The target is a secreted bacterial protein.

Target sequence: MNLRRLSGLAALIAAGGLAATSAQAAEACVDDNLPGRLADAPVRLCIEAGQPVRYRLWLAGEVRISGDESAARQGLAGDWYGHPLGLRCSGADNVRHCDLTVDGEAAWSAELALPR

Starting minibinder sequence: SEEERRREMRAIREELKAEFGPSETSRALSEIYALHLKAPLPTVEELRRRKEEVAERLRRRRAQ

In silico complex, binder last:
């Protein structure tokens, strides 16, 4: 029994304990493709557990939006080569719903459970 | 057509990934995908031209 091997014990406690991940708290992610005229451009949304919960959104492999939960409830802003992006996320319990806008128009949405 | 653009973007992704690896490819692709936000939609020729411009930029960066 190597409880001493959990001498990452301090680090694990700092990381919240469940995932035992190194530099980051647990993350839940979804990968999808943008509909319509964007030629199936890849989109990825990740929710990082923690206090506060944090969101990151990638478009075609580049992070374009990031922020904490309070900012996401109000609407996070980003830019995609001169085109305004918005990401608004809300929800209760361990479920979050996010809506992405590009140029002010609805482009994509997702629903994720928070990581445990 | 829409199918032709989708096919071309897939080809571009594979070509860039083969030459530059996944990290550099992601940044390059994001720029090329953003062309689809303009009106009119890009032609396949425009996508190829932008891919060549981006690839040349990446090659110059590696040479330094």
């Amino acid at each position: 029994m190597n409880l001493r091997r959990l001498s990452g014990l301090a680090a694990l406690i700092a990381a919240g304990g469940l995932a035992a991940t190194s530099a980051q708290a647990a993350e839940a992610c979804v990968d999808d493709n943008l509909p319509g005229r964007l030629a199936d451009a890849p989109v990825r949304l990740c929710i990082e557990a923690g206090q506060p919960v944090r969101y990151r959104l990638w478009l075609a492999g580049e992070v374009r939006i990031s922020g904490d939960e309070s900012a996401a409830r109000q609407g996070l802003a980003g830019d995609w080569y001169g085109h305004p992006l918005g990401l608004r996320c809300s929800g209760a319990d361990n479920v979050r719903h996010c809506d992405l806008t590009v140029d002010g128009e609805a482009a994509w949405s997702a629903e994720l459970a928070l990581p445990r | 057509s829409e199918e032709e653009r989708r096919r071309e973007m897939r080809a571009i992704r594979e070509e860039l990934k083969a030459e530059f690896g996944p990290s550099e490819t992601s940044r390059a692709l994001s720029e090329i995908y953003a062309l689809h936000l303009k009106a009119p939609l890009p032609t396949v020729e425009e996508l190829r031209r932008r891919k060549e411009e981006v690839a040349e930029r990446l090659r110059r960066r590696r040479a330094q």

Nothing was measured in the laboratory; all structures and effects on binding are computed predictions.

## Mutant 1

The starting binder, the first reference, received S to I at position 30 and Y to W at position 33. Predicted binding was weaker. On binder helix 2, S30 had hydrogen-bonded to target E62 and W80, while Y33 lay against target A39, A41, P42, A60 and W80. The mutant could not be placed reliably, perhaps because isoleucine lacks a hydroxyl or tryptophan needed more room.

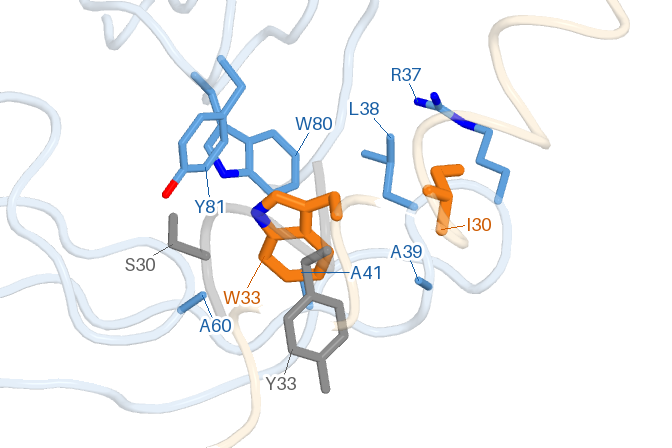
S to I at position 30 and Y to W at position 33, with old side chains gray, new ones orange and target residues, including A39, A60 and W80, blue. Dashes in these pictures mark polar contacts in a single prediction; the text counts only contacts that most of the models share.

## Mutant 2

S to D at position 30 with Y to K at position 33 greatly diminished predicted binding. No dependable pose emerged. Aspartate may have been repelled by target E62, and lysine would have brought charge to a largely nonpolar patch.

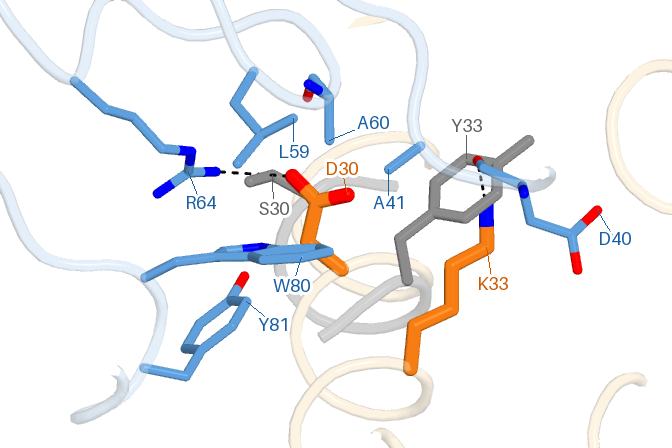
S to D at position 30 and Y to K at position 33, with target A60 and W80.

## Mutant 3

R to H at position 27 with L to G at position 37 was inferior by the score. Binder R27 had touched target E62, and binder L37 had nestled among target L38, W80, H83 and V102. The new pose was uncertain; glycine probably sacrificed both packing and helix stability.

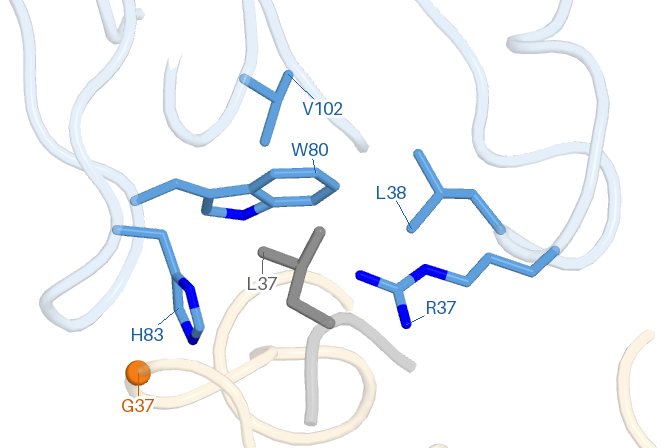
L to G at position 37, overlaid on the reference pose, with target L38, W80 and H83.

## Mutant 4

With S to D at position 30 and L to Y at position 41, predicted binding was weaker. Binder L41, in a loop, had rested against target R37. The mutant's placement was unresolved, but an acid near target E62 was again a plausible cause.

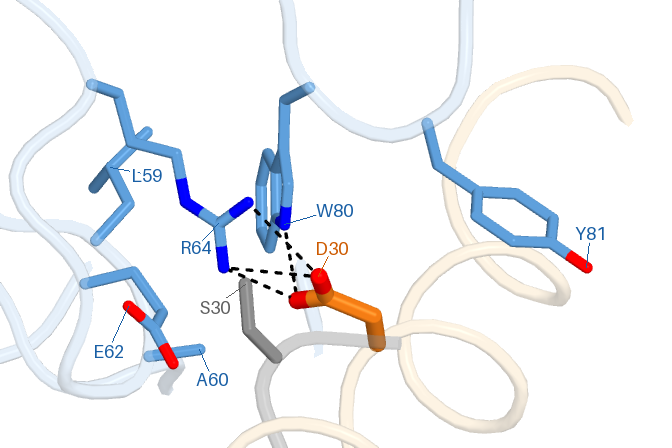
S to D at position 30, with target E62 and W80.

## Mutant 5

R to E at position 13, Y to E at position 33 and H to Q at position 36 diminished predicted binding. Binder R13 had lacked lasting contacts, whereas H36 had met target R37, L38 and A39. Without a trustworthy pose, the likeliest explanation was the exchange of a well-packed aromatic ring for a charge.

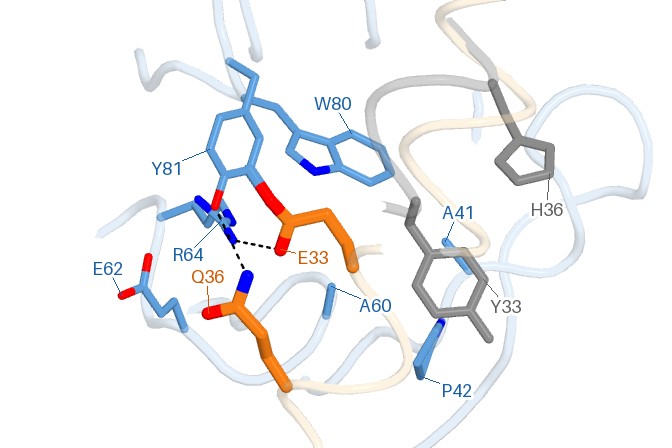
Y to E at position 33 and H to Q at position 36, with target P42, A60 and W80.

## Mutant 6

L to M at position 29 plus H to M at position 36 proved inferior by the score. Binder L29 had only grazed target A60. Flexible methionines may have packed less snugly, though no reliable complex was available to show it.

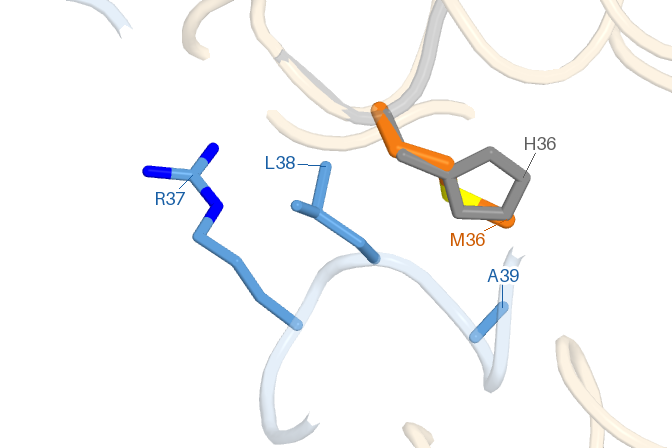
H to M at position 36, with target R37, L38 and A39.

## Mutant 7

E to Q at position 2 and S to V at position 26 left predicted binding about the same, so the starting reference stayed. Valine kept serine's contact with target G61. Binder Q2 hydrogen-bonded to target D40 and binder R27 gained a backbone hydrogen bond with target Y81, but binder R6 lost packing against D40, possibly offsetting the gains.

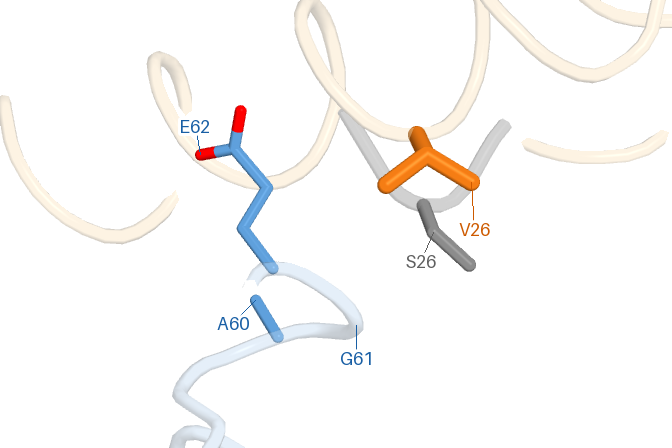
S to V at position 26, with target A60, G61 and E62.

## Mutant 8

Predicted binding was weaker after Y to F at position 33 and L to P at position 37. The binder found no convincing placement. Phenylalanine removed only a hydroxyl, whereas proline may have distorted the end of helix 2 and forfeited leucine's hydrophobic contacts.

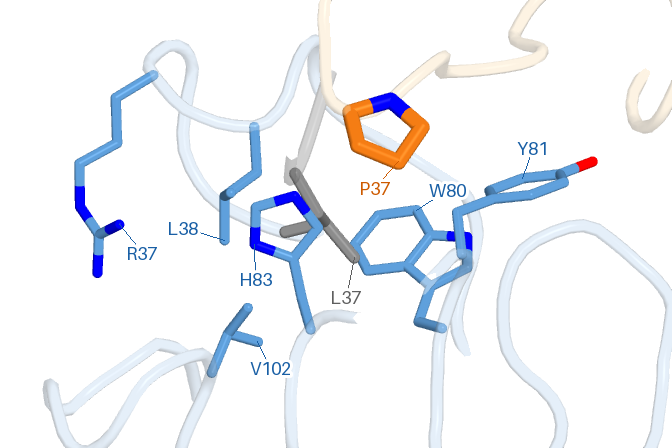
L to P at position 37, with target L38, W80 and V102.

## Mutant 9

R to E at position 13, L to P at position 41 and V to P at position 44 boosted predicted binding, and this mutant became the reference. None of the new residues steadily touched the target. Binder E2 gained packing against target G36 and R37, while binder L37 lost its backbone hydrogen bond to R37. The prolines may have stiffened the loop and the start of helix 3, but no substitution was tested alone.

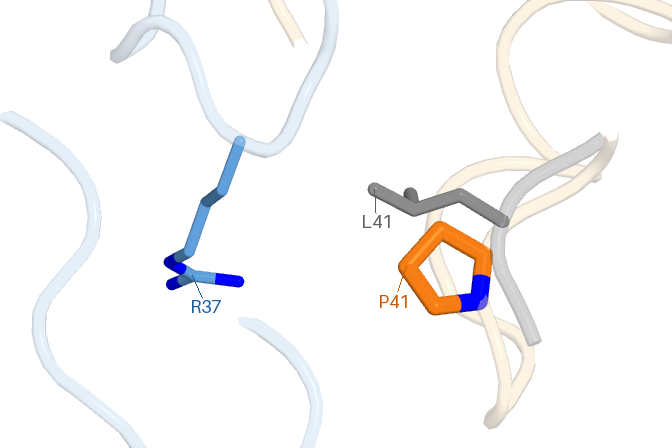
L to P at position 41, with target R37.

## Mutant 10

E to Y at position 2 with H to R at position 36 was comparable by the score and was not kept. Binder Y2 met target D40 instead of G36 and R37, and binder R36 retained target A39 but not L38. Binder R6 lost its salt bridge to target D40, while binder A34 gained a backbone hydrogen bond to target H83. These shifts apparently balanced out.

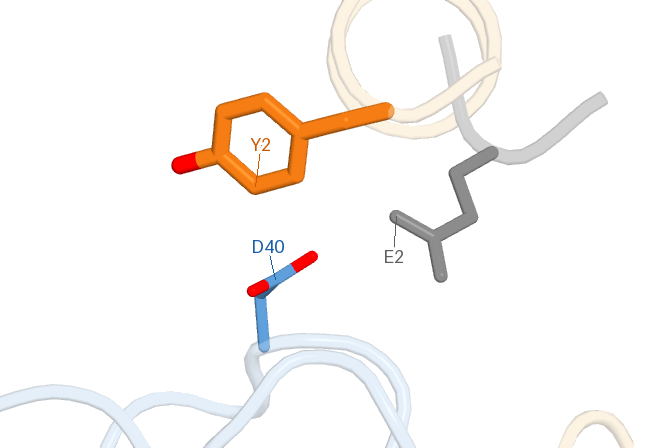
E to Y at position 2, with target D40 and the old binder overlaid on the new pose.

## Mutant 11

R to T at position 6, S to D at position 26 and L to V at position 29 made predicted binding far weaker. The pose became uncertain. Threonine could not replace arginine's salt bridge to target D40, and aspartate beside target G61 may have been repelled by neighbouring E62.

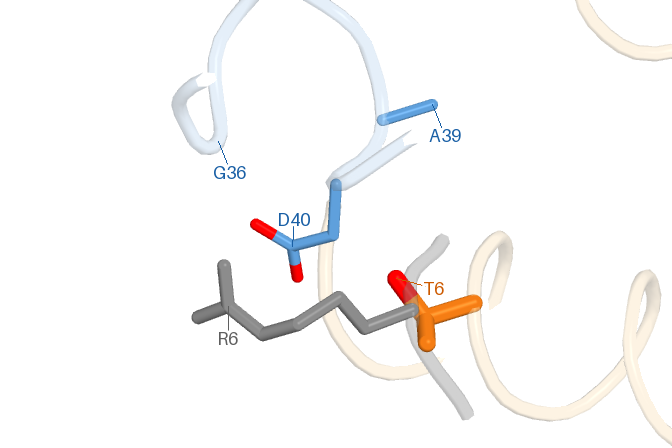
R to T at position 6, with target G36, A39 and D40.

## Mutant 12

E to D at position 2 and Y to F at position 33 diminished predicted binding. Phenylalanine kept tyrosine's contacts except target A39, and binder H36 lost target L38 and A39. Binder D2 sat near the like-charged target D40. Repulsion, lost packing or both presumably outweighed a new salt bridge from binder R5 to D40.

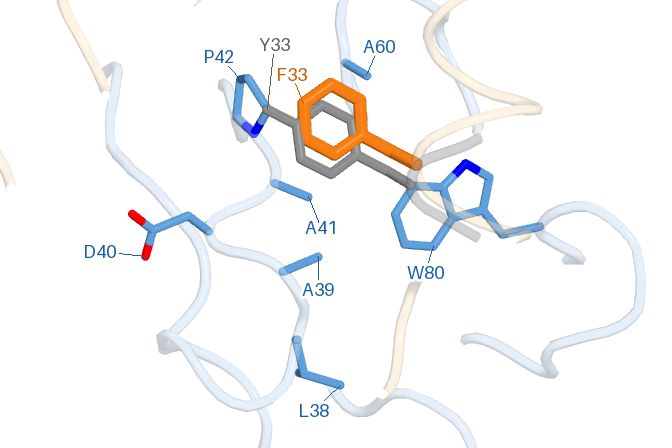
Y to F at position 33, with target A39, P42, A60 and W80.

## Mutant 13

H to Q at position 36 with L to R at position 58 was superior by the score and became the reference. Binder Q36 touched target A39 but not L38, and binder R58 made no steady contact. Binder E2 and L37 also lost some packing, so the contacts did not explain the gain. The result did suggest that glutamine had not been the problem in mutant 5.

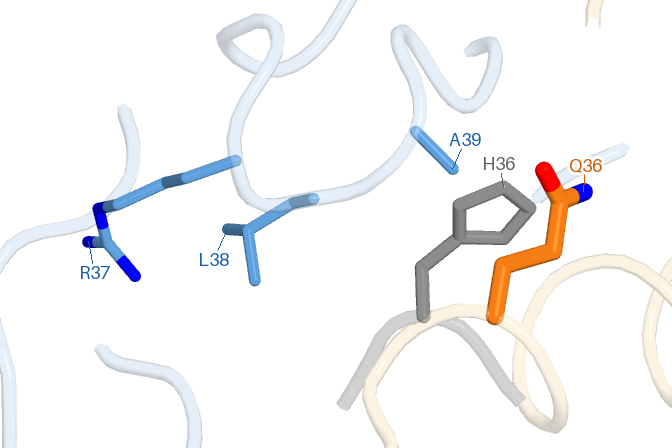
H to Q at position 36, with target R37, L38 and A39.

## Mutant 14

After E to A at position 31 and A to G at position 34, predicted binding was much weaker. Binder E31 had leaned on target Y81, and binder A34 on target W80 and Y81. No secure pose remained, plausibly because trimming both side chains uncovered these rings and glycine loosened the helix.

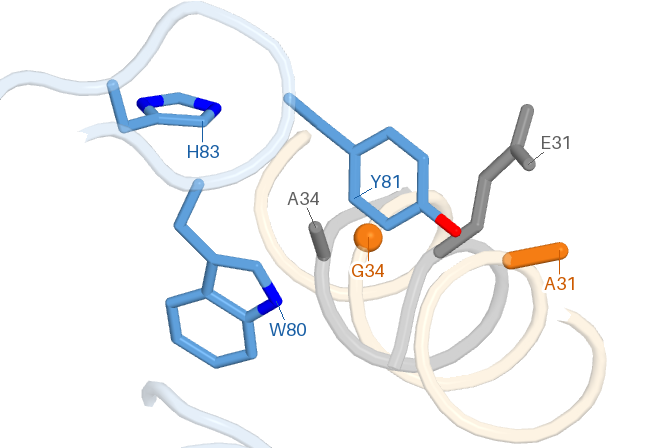
E to A at position 31 and A to G at position 34, with target W80, Y81 and H83.

## Mutant 15

A to P at position 34 with L to I at position 37 was far inferior by the score. The complex could not be modelled confidently. Proline probably disrupted the helix facing target W80 and Y81, and beta-branched isoleucine may have fitted leucine's site poorly.

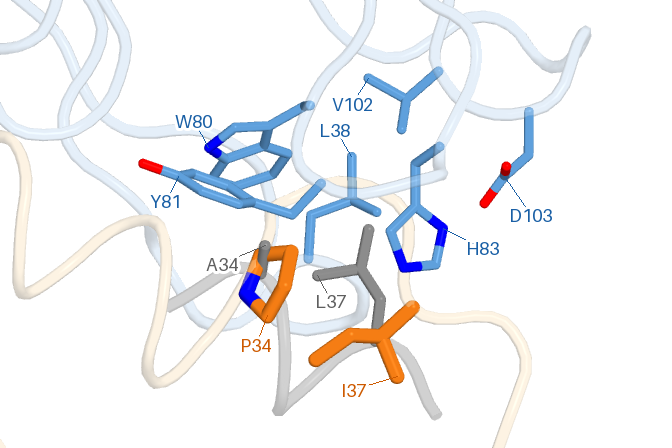
A to P at position 34 and L to I at position 37, overlaid on the reference pose, with target W80, Y81 and H83.

## Mutant 16

S to M at position 26, R to L at position 27 and Q to V at position 36 sharply diminished predicted binding. The old residues had touched target G61, E62 and A39, respectively; their replacements could not be located reliably. Methionine may have been too bulky, and leucine removed a positive charge beside acidic E62.

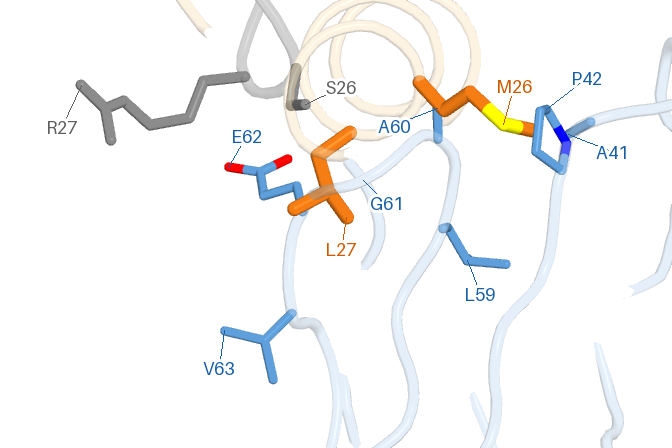
S to M at position 26 and R to L at position 27, overlaid on the reference pose, with target G61 and E62.

## Mutant 17

A to R at position 18 and K to E at position 38 gave stronger predicted binding, and both were kept. Neither position contacted the target steadily, before or after, although binder R5 gained packing against target A39. Any benefit was probably indirect.

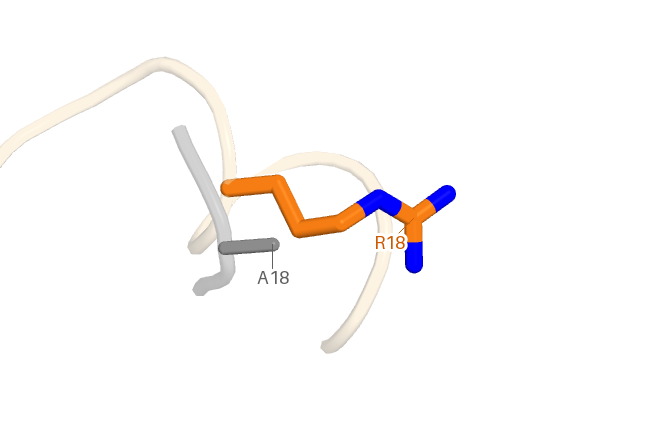
A to R at position 18, with no target residue near enough to draw.

## The resulting design

Mutant 17 was the best overall, far superior to the start by the score. It combined the substitutions of mutants 9, 13 and 17.

Final sequence: SEEERRREMRAIEEELKREFGPSETSRALSEIYALQLEAPPPTPEELRRRKEEVAERRRRRRAQ

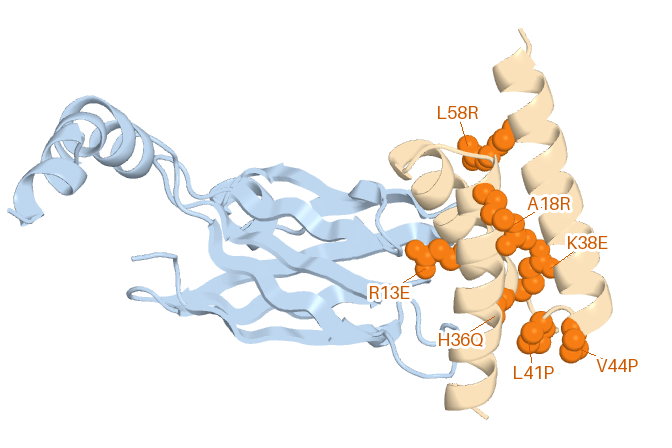
The final complex, with the target pale blue, the binder pale orange and side chains differing from the start as orange spheres.

The predictions favored preserving the central face of binder helix 2: a small hydrogen-bonding serine at 30 for target E62 and W80, tyrosine at 33 for the nonpolar patch around target P42 and A60, alanine at 34 against target W80 and Y81, and leucine at 37 against target L38, W80 and H83. Around it, they favored arginines at binder positions 6 and 27 near target D40 and E62, a small residue at 26, glutamate at 31 and a polar residue such as glutamine at 36.

Mutants fared worse when they carried aspartate at binder position 26 or 30, any tested replacement at 33, or glycine or proline at 34 or 37. Because substitutions always came in groups, these preferences remained inferences. The predicted gains came from mutants that left the central contacts in place and changed mostly residues outside them.